# An antibody Fv against a Microbacterium cupin

The surface that this antibody covers on its target, a cupin from Microbacterium, is made of β-strands and neighbouring loops. Exposed leucines and valines lie among arginines and acidic residues, so nonpolar and charged groups sit close together.

Target sequence: MREYITTPGRGPRLHRHPYAETFVIHHGRALFTVGEEQVVGVGGQILVVPSLVTHRFEVLDGGTYEATHVHASDRFITEWLE

Starting heavy (HC) and light (LC) variable domains: VH: EVQLVESGGGLIQPGGSLRLSCAASGLTFRDNFMSWVRQAPGKGLEWVSVISYLGTTLYADSVKGRFTISRDNSKNTLYLQMNSLRAEDTAVYYCARGALRLDSWGQGTLVTVSS VL: DIQMTQSPSSLSASVGDRVTITCQASQDINNYLNWYQQKPGKAPKLLIYDASSLQTGVPSRFSGSGSGTDFTFTISSLQPEDIATYYCQQALILPLTFGQGTRLEIK

Backbone model:
């Protein structure tokens, strides 16, 4: 399952999946919270969040965020943590 | 027009604490990253901390564990709680809108840490 | 952390001169480079973002260029009100890092 993300959405609330999620970043920057760590994702990077690891992202100032989010499942399955 | 006004600076002894405030207007405060940047007298700019619109915080290594950034969206106010102050924390402290592109700045508040 | 090195540290020029300041990043930052002006006793002001984009309200005599690790800031015709210290800042990642500044004076 793939999501194509453009422009300044605020990103989803903290959540996790029972499968890996891959962020193929085409353009822009976002602040990712993965578990307890923070990392800036930048265009040209691929970030992989393992199964059951909590995460969220926030589109950073100074441009658009454009990415393909790949869910390693034939269905979207999401556990929201708020 | 975005306006940012810092307050709470002053003279403090080493080991002391201060809380800085930044009153914001002319923006949708809750939707913005907000940052603190400092400048020691006669020196360059040093990034201190940022808080996201979801409350995610990051700090420079030099202040981690001693400083706490926070925000109150109902009051359009950014805060910096500074504990265990050291002489090297002496600087003008600016609040700014943004995380990576700091496009609006306050005029700063001076913090002097001296015996 | 990404280190930013400006050159020169200080510079004197006459009104009407073309002024050039350079900035070098310790690693590739694409075009994520901002320039700030700080007049004496004042807060910094954003002039240029993304290496070459002029912030709203900034006079067209200011410009920027470069990508990767090497960046240039130019004032095409120096004015008396341009007396300031100029800072570059990498905007690729956190922590933000600034160049040491270039102090510009009028002869």
């Amino acid at each position: 399952m793939r999501e194509y993300i453009t422009t300044p959405g605020r990103g989803p609330r903290l959540h996790r999946h029972p499968y890996a999620e891959t962020f193929v970043i085409h353009h822009g920057r976002a602040l990712f919270t993965v578990g307890e760590e923070q990392v800036v994702g930048v265009g040209g990077q691929i970030l992989v969040v393992p199964s059951l690891v909590t995460h969220r992202f926030e589109v950073l100032d100074g441009g658009t965020y454009e990415a393909t989010h790949v869910h390693a499942s034939d269905r979207f399955i999401t556990e929201w943590l708020e | 027009e975005v306006q940012l006004v810092e307050s709470g600076g002053g003279l403090i002894q080493p080991g002391g604490s201060l809380r800085l405030s930044c009153a914001a207007s002319g923006l949708t405060f809750r939707d913005n990253f907000m940052s603190w940047v400092r400048q020691a007298p006669g020196k360059g700019l040093e990034w201190v901390s940022v808080i996201s619109y979801l409350g995610t915080t990051l700090y420079a290594d030099s202040v981690k564990g001693r400083f706490t950034i926070s925000r109150d969206n109902s009051k359009n106010t950014l805060y910096l709680q500074m504990n265990s102050l050291r002489a090297e924390d002496t600087a003008v402290y600016y609040c700014a809108r943004g995380a990576l592109r700091l496009d609006s700045w306050g005029q700063g508040t001076l913090v002097t840490v001296s015996s | 952390d990404i280190q930013m090195t400006q050159s020169p540290s200080s510079l004197s020029a006459s009104v009407g001169d073309r002024v050039t300041i350079t900035c070098q990043a310790s690693q590739d930052i694409n075009n994520y480079l901002n320039w700030y002006q700080q007049k004496p006793g004042k807060a910094p002001k954003l002039l240029i973002y993304d290496a070459s984009s002029l912030q709203t309200g900034v006079p067209s005599r200011f410009s920027g260029s470069g990508s990767g690790t090497d960046f240039t800031f130019t004032i095409s015709s120096l004015q008396p009100e341009d007396i300031a210290t100029y800072y570059c800042q990498q905007a690729l990642i956190l922590p933000l890092t600034f160049g040491q500044g270039t102090r510009l004076e009028i002869k």

Numbering is sequential along each chain. Antibody residues carry HC or LC, and unprefixed residues belong to the target. At the outset, CDR-H2 lies against Leu31, Gln38, Arg56 and Glu58, while CDR-H3 meets Arg29, Leu60 and Asp61. The light chain covers Val40 and Val42 and also reaches Arg29.

All structures and changes in binding described here come from computation, and none has been checked by measurement. Each mutant is compared with the parent sequence, meaning the best design up to that point.

## HC Leu100Lys

HC Leu100, in CDR-H3, packs against Arg29 and Leu60, and its backbone hydrogen-bonds to Asp61. With lysine in its place, predicted affinity decreases sharply.

No reliable model of the complex emerges, so the new contacts are unknown. Lysine probably offers Leu60 a poorer nonpolar partner while bringing positive charge close to Arg29.

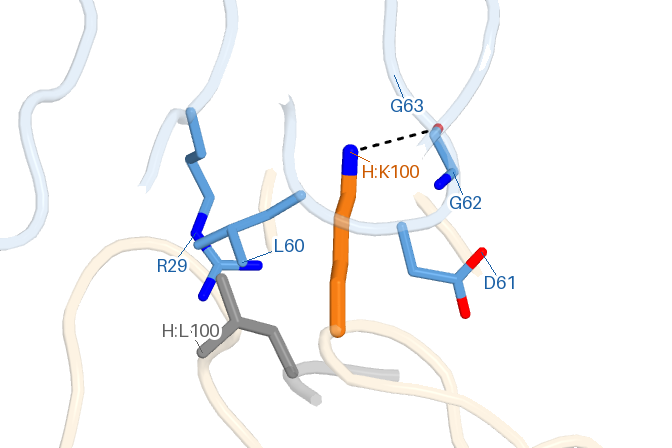
HC Leu100Lys near Arg29, Leu60 and Asp61, with the old side chain in gray, the new one in orange and target residues in blue. Here and below, any dashes link polar atoms that lie close in one sampled model; only those that persist from model to model count as bonds in the text.

## HC Leu100Glu

Glutamate puts the opposite charge in place of the same leucine, against Arg29 and Leu60. This mutant ranks far worse, and the parent sequence stands.

Again the binding mode is uncertain. Since both charges fare badly, the likely shared cause is the loss of a hydrophobic side chain and the cost of stripping water from a charged one.

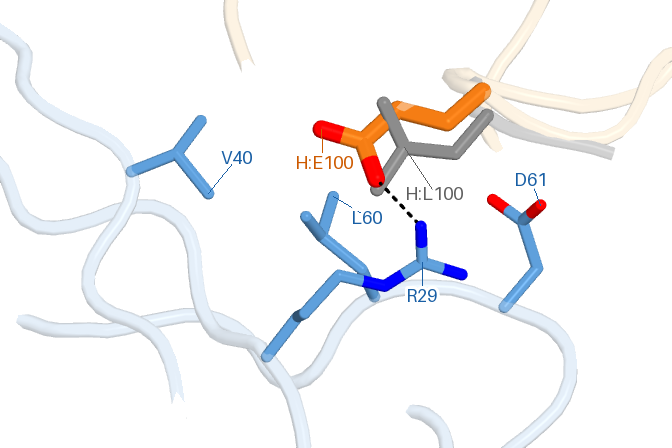
HC Leu100Glu with target residues Arg29, Val40, Leu60 and Asp61.

## HC Leu54Phe

In CDR-H2, HC Leu54 rests on Arg56 and Glu58 and makes a backbone hydrogen bond to Glu58. Substituting phenylalanine leaves computed binding about the same, and the leucine stays.

The ring preserves these contacts and reaches Arg10, while HC Phe33 gains contact with Glu58. However, HC Arg30 now lies near the like charge of Arg10. Repulsion may offset the added packing, or nonpolar bulk may be worth little among these charged residues.

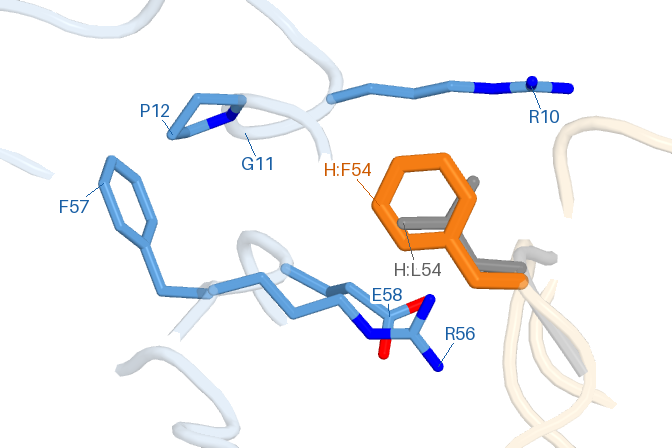
HC Leu54Phe with target residues Arg10, Arg56 and Glu58.

## HC Gly98Leu

HC Gly98 in CDR-H3 only grazes Asp61. The leucine mutant ranks level with the parent sequence and is not carried forward.

The new side chain does pack against Asp61. There is evidently room for it, but a hydrocarbon presumably gains little from touching an acidic residue.

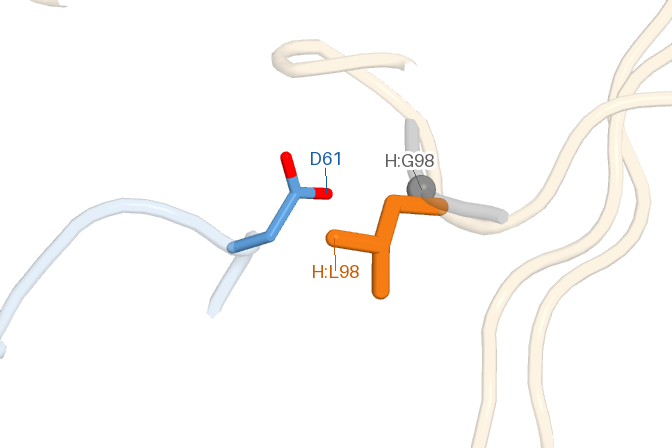
HC Gly98Leu beside target Asp61.

## HC Leu54Ser, HC Arg101Gln and LC Asn30Gln

These mutations fall in three loops. HC Leu54 lies on Arg56 and Glu58, HC Arg101 touches Gly62 and bonds to Asp61 through its backbone, and LC Asn30 in CDR-L1 has no lasting contact with the target. Predicted affinity increases, and the triple mutant becomes the parent sequence.

HC Ser54 keeps the backbone bond to Glu58 and adds one from its hydroxyl. HC Gln101 retains the arginine's contacts, and LC Gln30 brushes Val42 and Gly43, while HC Thr56 loses its hydrogen bond to Arg56. A hydroxyl is a plausible partner for the Glu58 carboxylate, but the gain cannot be assigned to any one mutation.

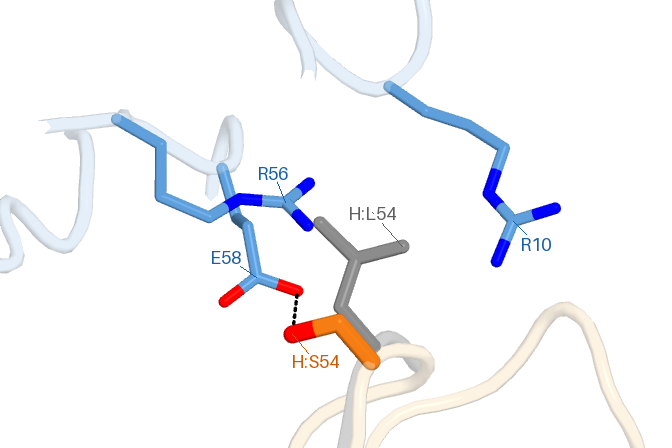
HC Leu54Ser with target residues Arg10, Arg56 and Glu58.

## HC Phe33Asn

The ring of HC Phe33, in CDR-H1, packs against Leu60. Asparagine makes no appreciable difference to predicted affinity, so phenylalanine remains.

HC Asn33 gives up the Leu60 contact and hydrogen-bonds to Asp61, and HC Ser54 loses its backbone bond to Glu58. The gain and the losses appear to balance.

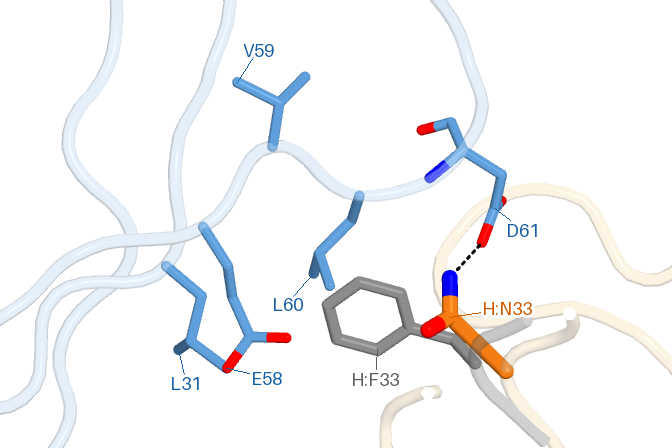
HC Phe33Asn with target residues Glu58, Leu60 and Asp61.

## HC Tyr53Asn, LC Tyr32Leu and LC Leu92Ile

HC Tyr53 in CDR-H2 packs on Arg10 and Glu58 and hydrogen-bonds to the backbone of Val59. LC Tyr32 lies against Arg29, and LC Leu92 in CDR-L3 against Val42. Changing all three gives a poorer predicted binder, which is set aside.

HC Asn53 touches only Gly9. The new light-chain residues keep their partners, and LC Asp50 gains a salt bridge to Arg29, but LC Ile93 leaves Val40. Reduced packing could explain the decline, although the individual effects cannot be separated.

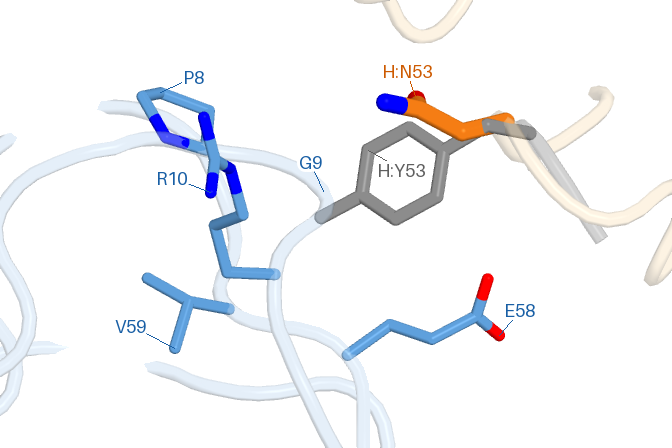
HC Tyr53Asn with target residues Gly9, Arg10, Glu58 and Val59.

## HC Gln101Asn

HC Gln101 touches Gly62 and makes a backbone hydrogen bond to Asp61. When it is shortened to asparagine, computed binding holds steady, and the parent sequence keeps glutamine.

The Gly62 contact disappears while the bond to Asp61 persists. This suggests that the main chain supplies the more useful interaction here.

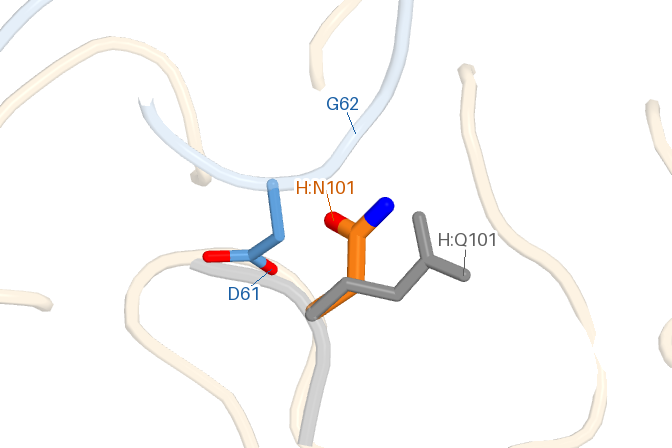
HC Gln101Asn beside target Asp61 and Gly62.

## LC Asp50Ser

LC Asp50, in CDR-L2, makes only glancing contact with Gly62. The serine mutant ranks about the same and is not adopted.

Serine has no persistent target contact. Backbone hydrogen bonds appear from HC Arg30 to Arg10 and from LC Leu92 to Arg29, without net benefit. The position seems peripheral in this parent sequence.

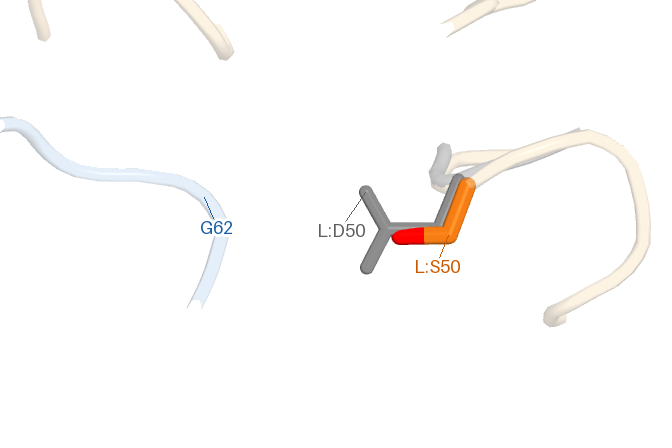
LC Asp50Ser near target Gly62.

## HC Ala99Arg

HC Ala99 belongs to the stretch of CDR-H3 whose backbone hydrogen-bonds to Asp61. On replacement with arginine, computed binding goes down steeply, and alanine is retained.

The complex cannot be modelled with confidence. Although arginine might be expected to pair with Asp61, its bulk may prevent the loop from approaching closely enough to form its backbone bonds.

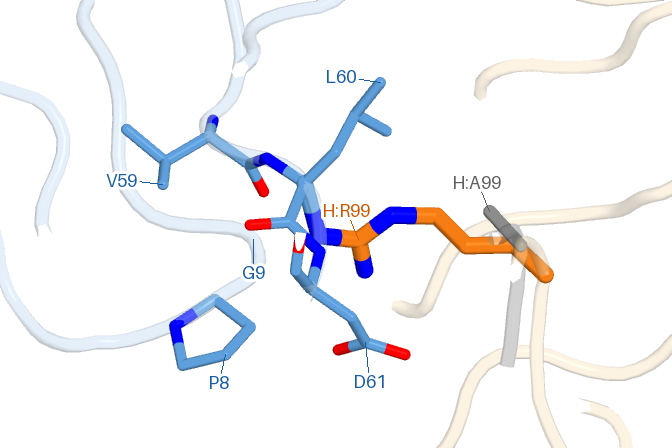
HC Ala99Arg with target residues Pro8, Gly9, Leu60 and Asp61.

## HC Ser54Arg, HC Gln101Asp and LC Tyr32Trp

In the parent sequence, HC Ser54 hydrogen-bonds to Glu58, HC Gln101 contacts Asp61 and Gly62, and LC Tyr32 packs on Arg29. The combined mutant ranks worse and is dropped.

HC Arg54 bonds to the backbone of Gly11 and Pro12 but merely packs against Glu58. HC Asp101 keeps its backbone bond and forms a salt bridge with Arg29, at the price of placing negative charge beside Asp61. LC Trp32 covers Arg29 and Val42. Elsewhere, HC Tyr53 gains contacts with Gly9 and HC Thr56 bonds to Arg56 again, while LC Ile93 loses Val40.

The lost Glu58 bonds, the repulsion and the lost valine contact may outweigh the additions, but no single mutation can be blamed.

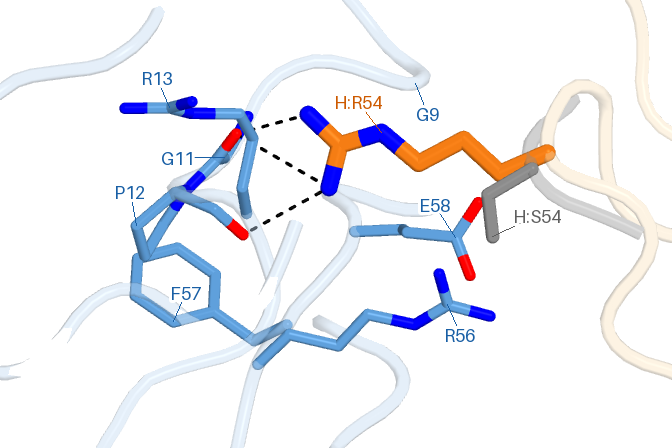
HC Ser54Arg with target residues Gly11, Pro12, Arg56 and Glu58.

## HC Leu100Asp

Aspartate, a side chain of similar shape, replaces the leucine that rests on Arg29 and Leu60. The result is a much poorer predicted binder, so leucine stays.

HC Asp100 keeps the packing and the backbone bond and forms a salt bridge with Arg29, but its charge lies close to Asp61. LC Asp50 also pairs with Arg29, and HC Phe33 touches Leu31. Meanwhile, LC Ala91 loses its backbone bond to Arg29 and LC Ile93 loses Val40. Taken with lysine and glutamate, this suggests that the site needs a nonpolar group, for which even a salt bridge is no substitute.

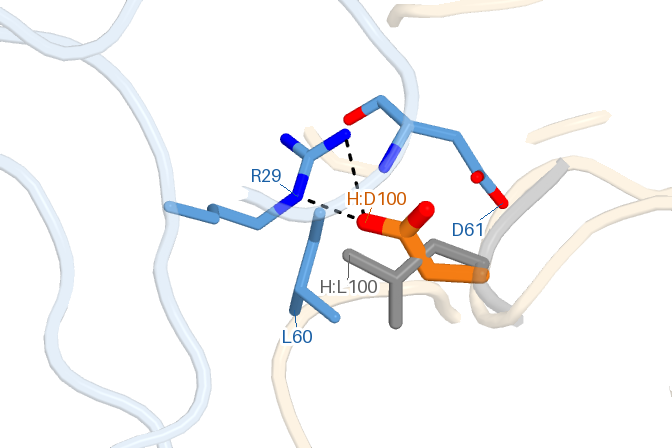
HC Leu100Asp with target residues Arg29, Leu60 and Asp61.

## HC Phe29Ile

HC Phe29 in CDR-H1 makes no sustained contact with the target. With isoleucine here, computed binding goes up, and the mutant becomes the parent sequence.

Isoleucine also stays clear of the target, but nearby contacts shift. HC Phe33 gains Gly9 and Val59, HC Tyr53 leaves its packing on Arg10 and Glu58 and reaches Pro8, and HC Thr56 loses its bond to Glu58. Position 29 commonly points into the domain and supports CDR-H1, so the effect is probably indirect, through a reseating of the loops.

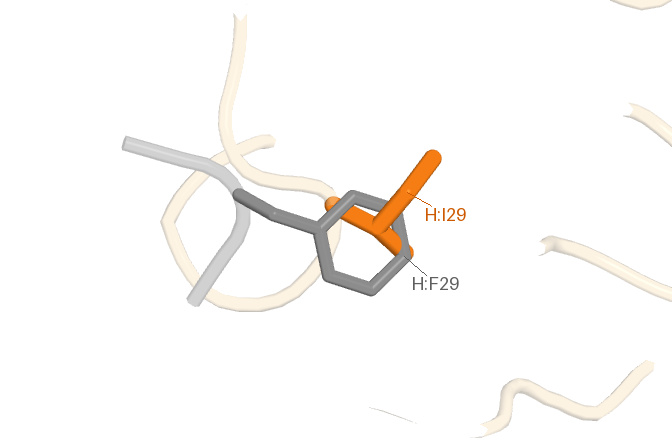
HC Phe29Ile, with no target residue near enough to be drawn.

## HC Tyr53Ile

HC Tyr53 now packs against Pro8 and Gly9, with a backbone hydrogen bond to Glu58. The isoleucine mutant is a better predicted binder and takes over as the parent sequence.

Isoleucine preserves those contacts. Around it, HC Ser54 gains a hydrogen bond to Arg56, HC Thr56 packs on Leu31, and HC Phe33 exchanges Val59 for Glu58. A compact nonpolar side chain may cover Pro8 and Gly9 while letting the rest of CDR-H2 settle closer.

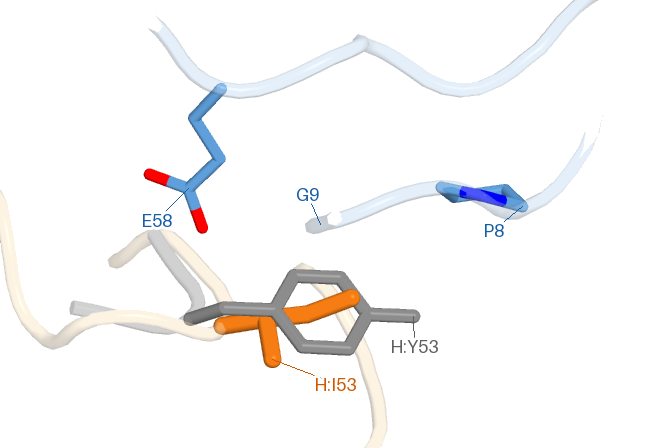
HC Tyr53Ile with target residues Pro8, Gly9 and Glu58.

## HC Gly98Ser

Serine replaces the CDR-H3 glycine that lightly touches Asp61. Predicted affinity is essentially unchanged, and glycine is kept.

HC Ser98 and HC Leu100 both pack against Asp61, HC Leu58 gains Gln38, and HC Phe33 trades Gly9 for Val59. As with leucine at position 98, extra contact with Asp61 appears to be worth little.

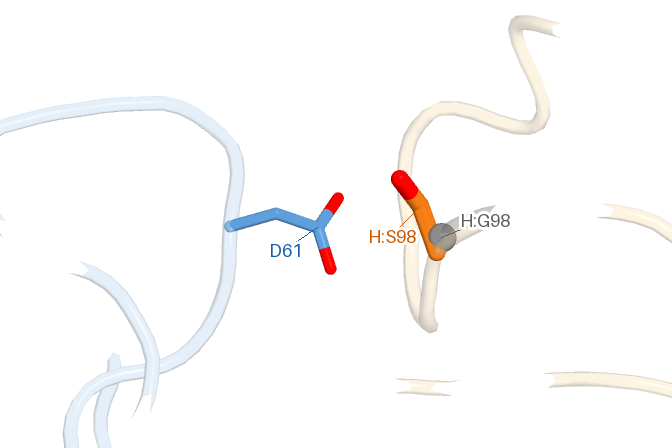
HC Gly98Ser beside target Asp61.

## What the target asks of a binder

The best design carries HC Phe29Ile, HC Tyr53Ile, HC Leu54Ser, HC Arg101Gln and LC Asn30Gln. It ranks far better than the starting antibody, and its interface is modelled with confidence.

Final sequence: VH: EVQLVESGGGLIQPGGSLRLSCAASGLTIRDNFMSWVRQAPGKGLEWVSVISISGTTLYADSVKGRFTISRDNSKNTLYLQMNSLRAEDTAVYYCARGALQLDSWGQGTLVTVSS VL: DIQMTQSPSSLSASVGDRVTITCQASQDIQNYLNWYQQKPGKAPKLLIYDASSLQTGVPSRFSGSGSGTDFTFTISSLQPEDIATYYCQQALILPLTFGQGTRLEIK

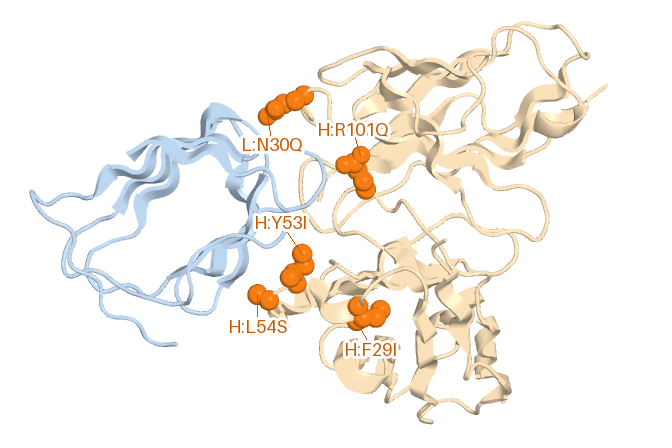
The final complex, with the target in pale blue, the antibody in pale orange and side chains that differ from the start as orange spheres.

The predictions favor a CDR-H3 that presents the backbone of HC residues 99 to 101 to Asp61, with a small alanine at HC 99 and a hydrophobic leucine at HC 100 against Arg29 and Leu60. Glutamine and asparagine serve equally at HC 101, and neither side chain tried at HC 98 adds anything.

In CDR-H2, the favored arrangement has hydroxyls from HC Ser52 and HC Ser54 bonding to Glu58, the latter also reaching Arg56, although serine at HC 54 enters only alongside other mutations. HC Thr56 and HC Leu58 cover Leu31. Isoleucine is preferred to tyrosine at HC 53, where it lies on Pro8 and Gly9 together with HC Phe33, and to phenylalanine at HC 29, behind the interface.

On the light chain, LC Tyr32 and the backbone of LC Ala91 hold Arg29, and LC Gln30 bonds to the backbone of Gly43. The aliphatic side chains of LC 92 to 94 cover Val42 and Val40, and several poorer predicted binders lose the contact between LC Ile93 and Val40.

Above all, the predictions argue against charge at HC 100 and a long, charged side chain at HC 99. They also counsel caution with acidic groups near Asp61, even when these can pair with Arg29.